Engineer: The target is a DUF2007 domain-containing protein from Bacteroidota, or possibly one domain of it: MAADELIHIYSGSFLNAQFVANVLDENNIKCMVKDDYQNSIIAGWVSPGSENSVRVFVAKKDVEAAKEVIKNARD

The starting design is a 73-residue minibinder: SELDRRFERLLRRVLRWVRRKRRLIAQGRIHDEHVIRLVEEVIELVRFIIKHYRKGKVRLAIRLLQIVLRVIN

This is the structural model for those sequences.
């Protein structure tokens, strides 16, 4: 139960969230990306520059490792 | 190497797009705040992508450039 809890660790634009997700994947940390505007992409008019519309989550056990990986990726 | 050449080709495509958009913004021909912010985001991400490339993360850098190209094309 607690090991399956997903913790919100990052919010950003689509591009920044994808950068984060790919860096986490490179470090073998599974994540979930939630894009609040996913359905508008189907309509073909989404602005990719929308700030903080995309959230990234990791399992509770990975929170500290994920935060460190994201910090190092941006340094 | 083959991966280095692929990285360079993708980077050149992204940078060409950046230079074009920056020129249009400077000329006052682009006013859309979302487009301007997108250009700024891409510039920052390219800097980080090049940093990762120089650290030997060539496949990651290529993947990130492909994502950028998908968004800006």
């Amino acid at each position: 139960m607690a090991a399956d809890e997903l913790i919100h660790i990052y919010s950003g634009s689509f591009l920044n969230a994808q950068f984060v997700a790919n860096v986490l994947d490179e470090n073998n940390i599974k994540c979930m990306v939630k894009d609040d505007y996913q359905n508008s992409i189907i309509a073909g008019w989404v602005s990719p520059g929308s700030e903080n519309s995309v959230r990234v989550f990791v399992a509770k056990k990975d929170v500290e490792a994920a935060k460190e990986v994201i910090k190092n990726a941006r340094d | 190497s083959e991966l280095d050449r692929r990285f360079e080709r993708l980077l050149r495509r992204v940078l060409r797009w950046v230079r074009r958009k920056r020129r249009l913004i400077a000329q006052g021909r682009i006013h859309d705040e979302h487009v301007i912010r997108l250009v700024e985001e891409v510039i920052e991400l390219v800097r980080f992508i090049i940093k990762h490339y120089r650290k030997g993360k060539v496949r990651l850098a290529i993947r990130l450039l492909q994502i950028v190209l998908r968004v800006i094309n």

How does it sit?

Analyst: All structures here are computed, and so is every verdict on whether a change helps, harms or preserves binding; nothing is measured. The binder presents helices 2 and 3 to the target. Its L45, F48, L60, L64, I67 and V71 cover a largely helical surface running from target F14 to E26. Around them, binder E41 hydrogen-bonds to target S13, R63 to N22, and K51 to the backbone of D75. Salt bridges join binder R37 to target E51, E44 to R74, and both K57 and R63 to E26.

Engineer: What does I67→A do to the binder?

Analyst: It is predicted to be severely damaging. I67, on helix 3, packs against target Q18, whereas the alanine candidate has no reliable docked arrangement. Isoleucine can cover the hydrocarbon part of a glutamine side chain, and a lone methyl group probably cannot reach it. The starting design remains the running best.

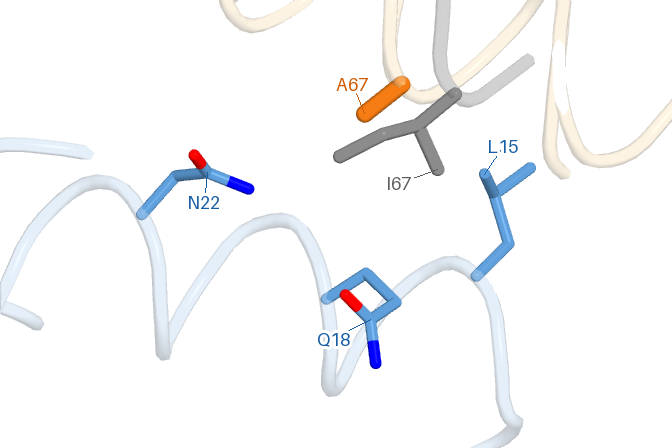
I67→A near target L15, Q18 and N22, with the old side chain gray, the new one orange and target residues blue. Dashes in these pictures mark polar contacts in a single prediction; the text follows the consensus of the predictions, so the two can differ.

Engineer: And I43→S?

Analyst: This candidate is superior by the score and becomes the running best. Position 43 is on helix 2, and neither isoleucine nor serine keeps a consistent contact with the target, so the contacts don't explain the gain. A small polar residue here might affect how the binder's own helices settle, but that is conjecture.

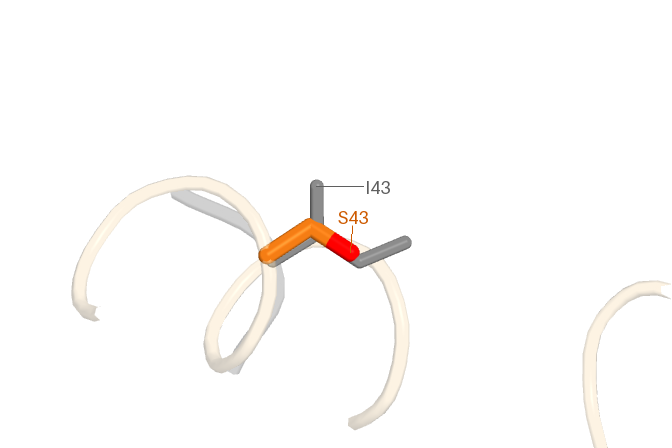
I43→S, with no target residue close enough to be drawn.

Engineer: With S43 carried forward, how does K57→Y fare?

Analyst: It is far less likely to bind, by the model. From a binder loop, K57 lies against target E26 and forms a salt bridge with it. With tyrosine, the complex cannot be placed with confidence. The likely cause is that a neutral, rigid ring replaces a flexible chain whose positive tip complements the glutamate.

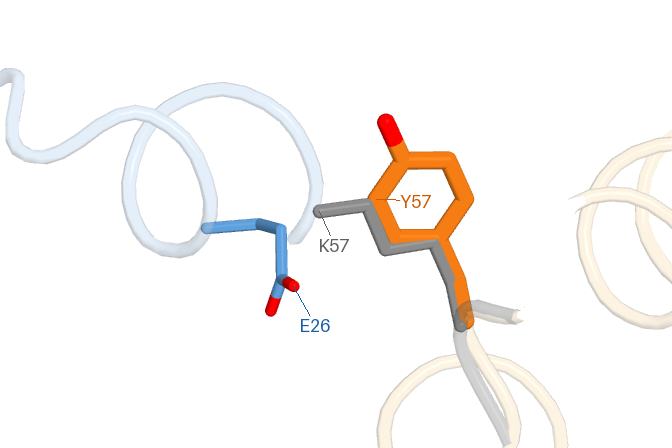
K57→Y beside target E26, with the variant laid onto the earlier design's pose.

Engineer: What about K51→M?

Analyst: That substitution is predicted to weaken binding, so lysine stays. K51, on helix 2, donates a hydrogen bond to the backbone of D75, the last residue of the target sequence. Methionine only grazes target A73. It has a similar length but no amino group, which suggests that reach alone is insufficient here.

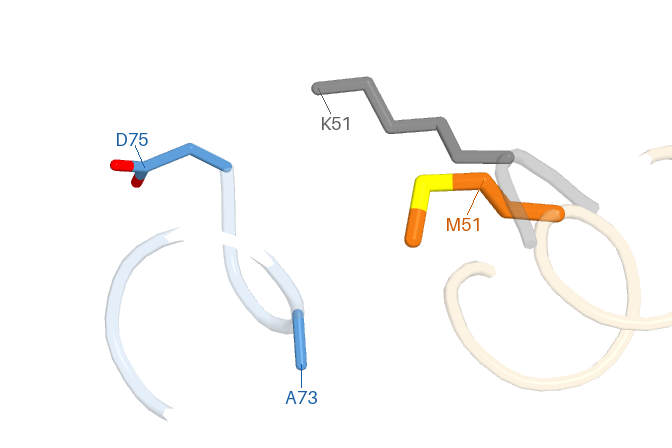
K51→M with target A73 and D75.

Engineer: How does L45→A compare with the running best?

Analyst: It is inferior by the score and is dropped. L45, on helix 2, rests on target L15 and F19, while alanine keeps only F19. Other contacts shift too. Binder F48 gains target V23 and A73 but loses R74, and binder I49 reaches F19. Binder K57 stops packing against E26, and V71 loses L15. The interface seems to resettle around the missing bulk without making up for it.

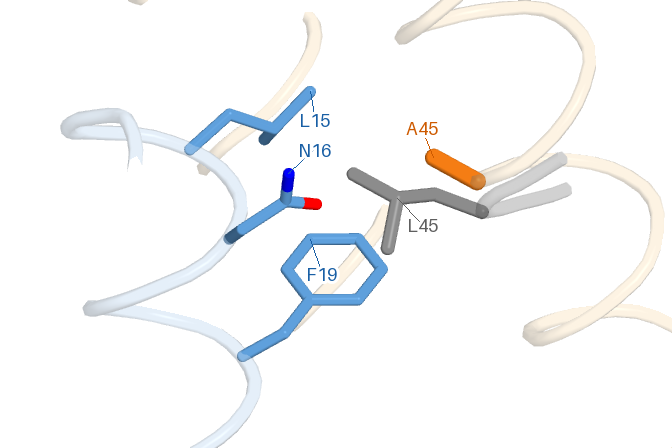
L45→A with target L15, N16 and F19.

Engineer: What happens with E41→S?

Analyst: Binding is predicted to weaken sharply. E41, on helix 2, hydrogen-bonds to S13, a target loop residue just ahead of the contacted helix. The serine candidate yields no trustworthy pose. Serine can form hydrogen bonds too, but it is much shorter and uncharged, so it probably cannot stand in for the carboxylate.

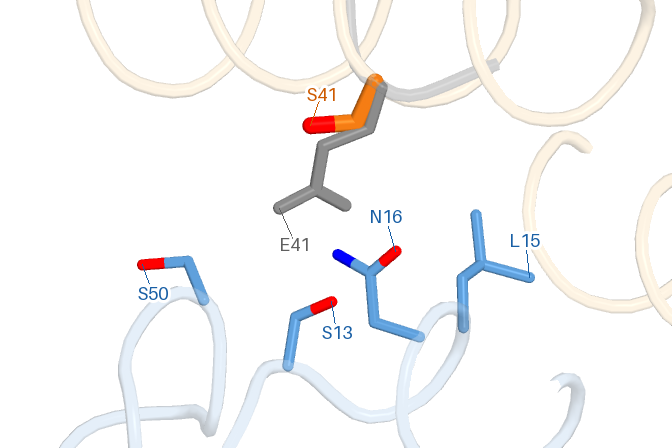
E41→S, laid onto the earlier design's pose, with target S13, L15, N16 and S50.

Engineer: What does I67→A do now that the binder carries S43?

Analyst: By the model, this candidate is much less likely to bind than the running best. I67 still lies against target Q18 in this background, and shortening it again leaves the docking uncertain. The change at position 43 apparently does not relieve the need for a larger side chain here, and isoleucine is kept.

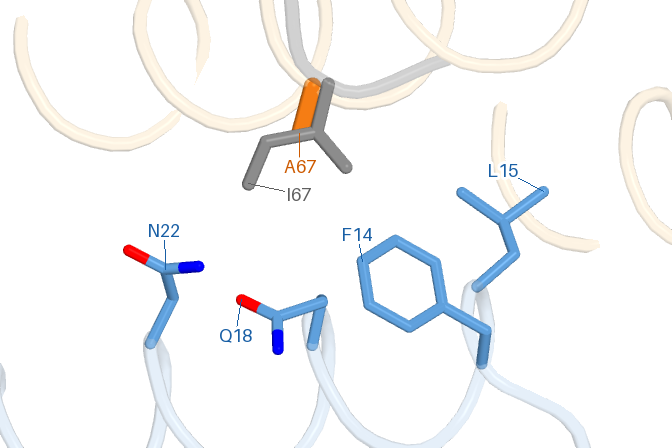
I67→A with target F14, L15, Q18 and N22.

Engineer: What is the verdict on F48→M?

Analyst: It is predicted to be advantageous, and M48 joins S43 in the running best. On helix 2, phenylalanine and methionine both pack against target F19 and R74, so no change of partners accounts for the gain. A nonaromatic, hydrophobic chain may simply fit better between the ring of F19 and the long side chain of R74.

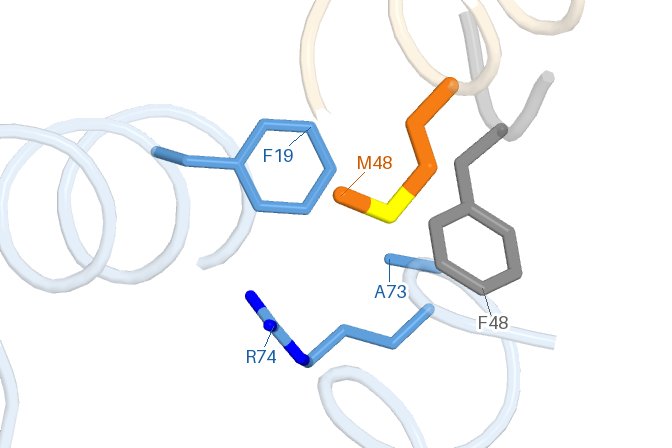
F48→M with target F19, A73 and R74.

Engineer: And E41→G, on that design?

Analyst: The candidate is far inferior by the score. Glycine has no side chain to take over glutamate's hydrogen bond with target S13, and no dependable complex emerges. Glycine can also loosen a helix, but serine fares badly here as well, so loss of the carboxylate is the simpler explanation.

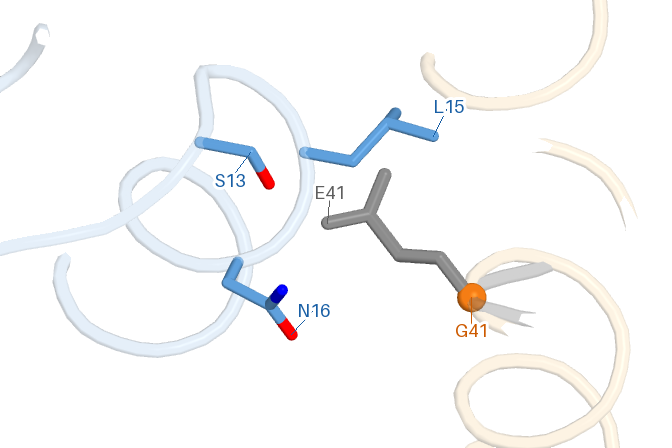
E41→G, laid onto the earlier design's pose, with target S13, L15 and N16.

Engineer: How about M48→K?

Analyst: Lysine is predicted to be damaging, and methionine stays. M48 packs against both target F19 and R74. K48 keeps the F19 contact but puts its positive charge near that of R74. Repulsion is the plausible cost, which suggests that a long, flexible chain suits this site only if its charge does not clash.

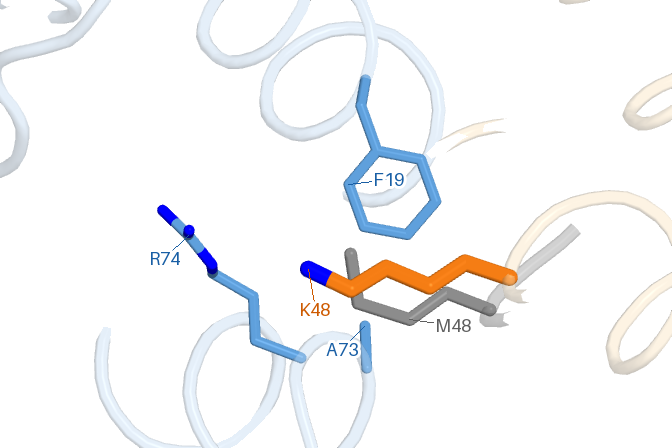
M48→K with target F19, A73 and R74.

Engineer: What comes of K51→L?

Analyst: A large weakening of binding is predicted. Lysine's hydrogen bond to the backbone of target D75 disappears, and leucine finds no lasting contact in its place. Like methionine, it has no side-chain donor. It is also shorter, which may be why it misses even the light touch that methionine makes.

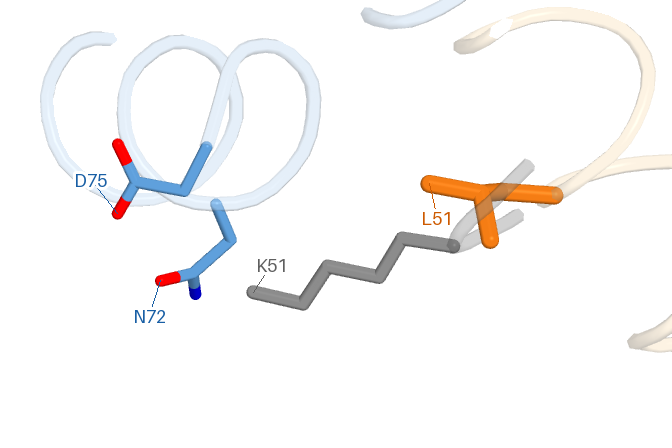
K51→L with target N72 and D75.

Engineer: What does the model make of E41→I?

Analyst: It rates this candidate much less likely to bind. The running best has the E41 hydrogen bond to target S13, while the isoleucine version lacks a credible pose. Hydrophobic bulk serves no better than a small hydroxyl or no side chain at all. Together, these substitutions point to a need for a hydrogen-bond acceptor with enough reach.

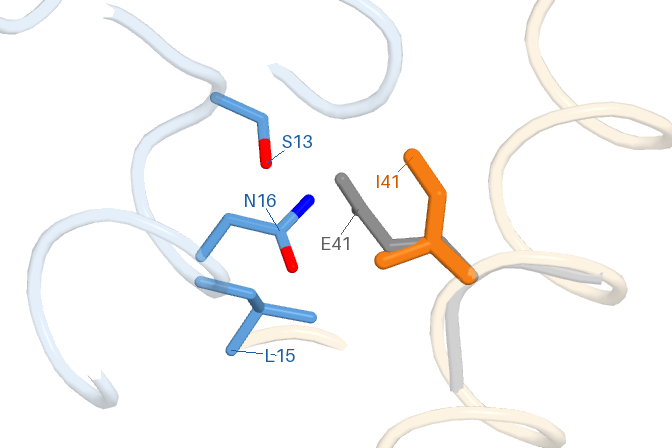
E41→I, laid onto the earlier design's pose, with target S13, L15 and N16.

Engineer: And L64→Y?

Analyst: That is predicted to be highly damaging, so leucine is retained. L64, on helix 3, nestles against target F19 and N22, in the middle of the contacted surface. With tyrosine, the binder's placement becomes unreliable. The larger ring and its hydroxyl probably crowd a space that leucine already fills.

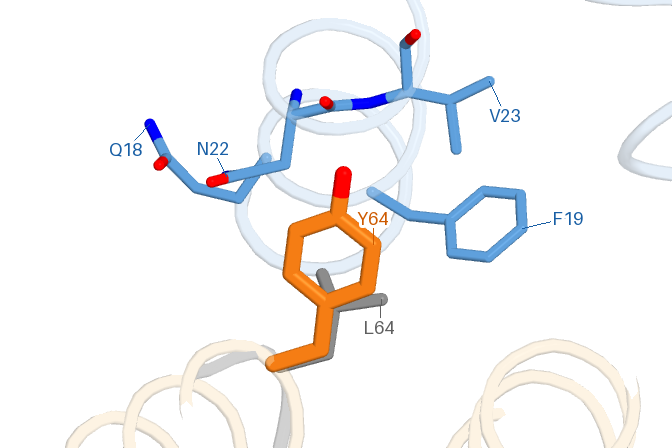
L64→Y, laid onto the earlier design's pose, with target Q18, F19, N22 and V23.

Engineer: Where does R47→Y come out?

Analyst: By the score, it is inferior to the running best. R47, on helix 2, only brushes target R74 and D75, and tyrosine holds no regular contact. So light a touch explains little, although arginine's charge may be useful near the acidic D75.

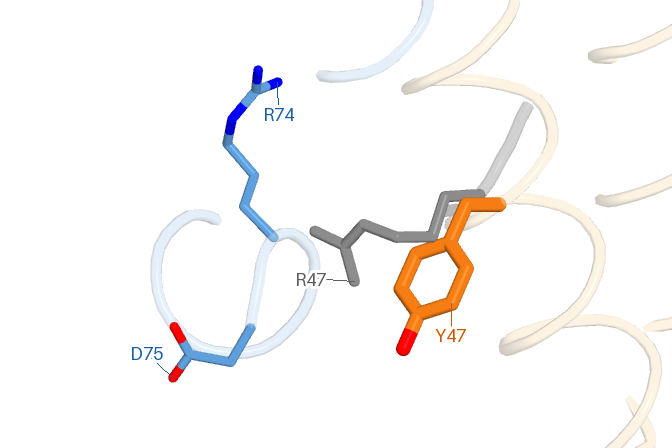
R47→Y with target R74 and D75.

Engineer: What follows from R63→M?

Analyst: It is predicted to weaken binding greatly. In the running best, R63 on helix 3 hydrogen-bonds to target N22. The methionine candidate has no well-defined docking. Methionine keeps a long chain but gives up both the donor groups and the positive charge, and this substitution cannot separate those losses.

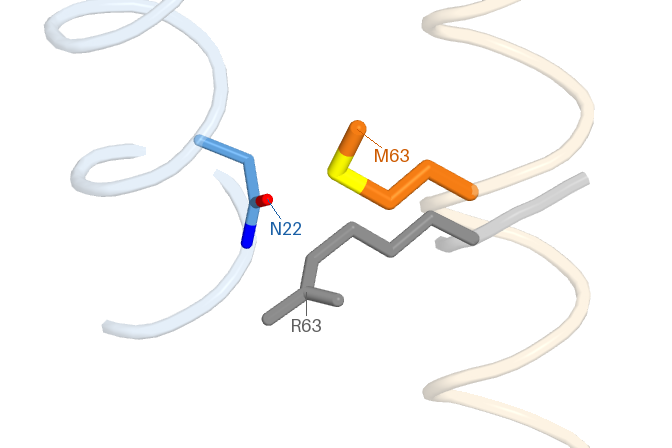
R63→M beside target N22, with the variant laid onto the earlier design's pose.

Engineer: How does V68→A do?

Analyst: The model makes it less likely to bind, and valine stays. Position 68 is on helix 3, and both side chains just skim target L15, so the contacts offer no clear reason. Valine's extra bulk may support neighbouring interface residues or the binder's own packing.

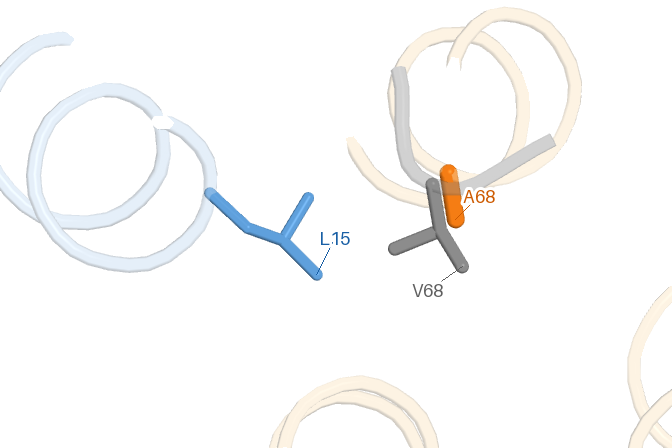
V68→A beside target L15.

Engineer: And M48→L?

Analyst: This substitution is predicted to strengthen binding, and it is carried forward. Leucine packs against target F19 and R74, just as methionine does. With the partners unchanged, the explanation may lie in shape: leucine is uncharged, less bulky than phenylalanine and less flexible than methionine, so it may fill the site with less ordering cost.

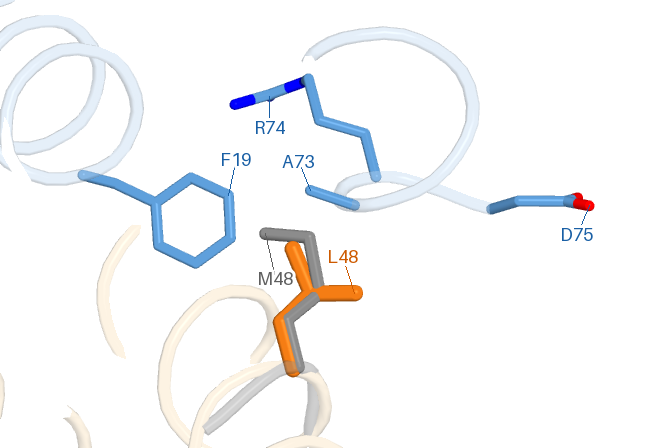
M48→L with target F19, A73, R74 and D75.

Engineer: Which design is best overall?

Analyst: The starting design with I43→S + F48→L, the latter reached by way of methionine. It is far superior to the start by the score, and its predicted interface is confident. Its sequence is: SELDRRFERLLRRVLRWVRRKRRLIAQGRIHDEHVIRLVEEVSELVRLIIKHYRKGKVRLAIRLLQIVLRVIN

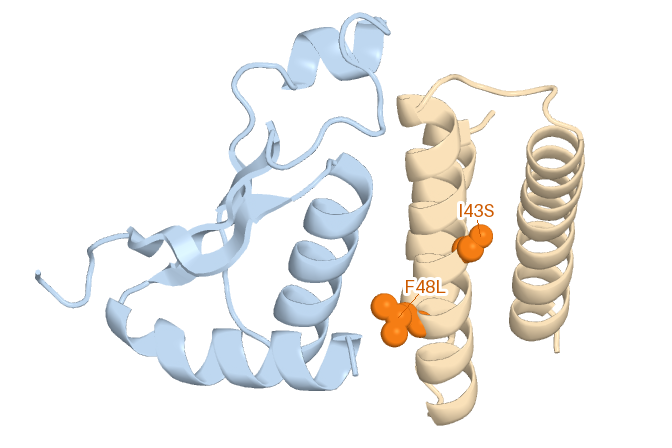
The whole final complex, with the target pale blue, the binder pale orange and the side chains that differ from the start as orange spheres.

Engineer: So what does this target want from a binder?

Analyst: The predictions favor well-fitted aliphatic side chains over the target's helical face. Binder L45 covers target L15 and F19, L48 meets F19 and R74, L64 meets F19 and N22, and I67 covers Q18. At position 48, leucine is the preferred residue among those tried.

They also favor polar partners around that patch: glutamate at binder 41 for target S13, lysine at 51 for the D75 backbone, and lysine at 57 for E26. Arginine is preferred to methionine at 63, although its hydrogen bond to N22 is not among the final design's steady contacts. Binder R37, H52, L60 and V71 also touch the target, but no candidate tests them.

The predictions argue against shrinking 45 or 67 to alanine, putting tyrosine at 64, bringing positive charge to 48, or trading the polar partners for hydrophobic residues. Positions with little or no contact deserve attention too, since the model prefers serine at 43 and keeps arginine at 47 and valine at 68.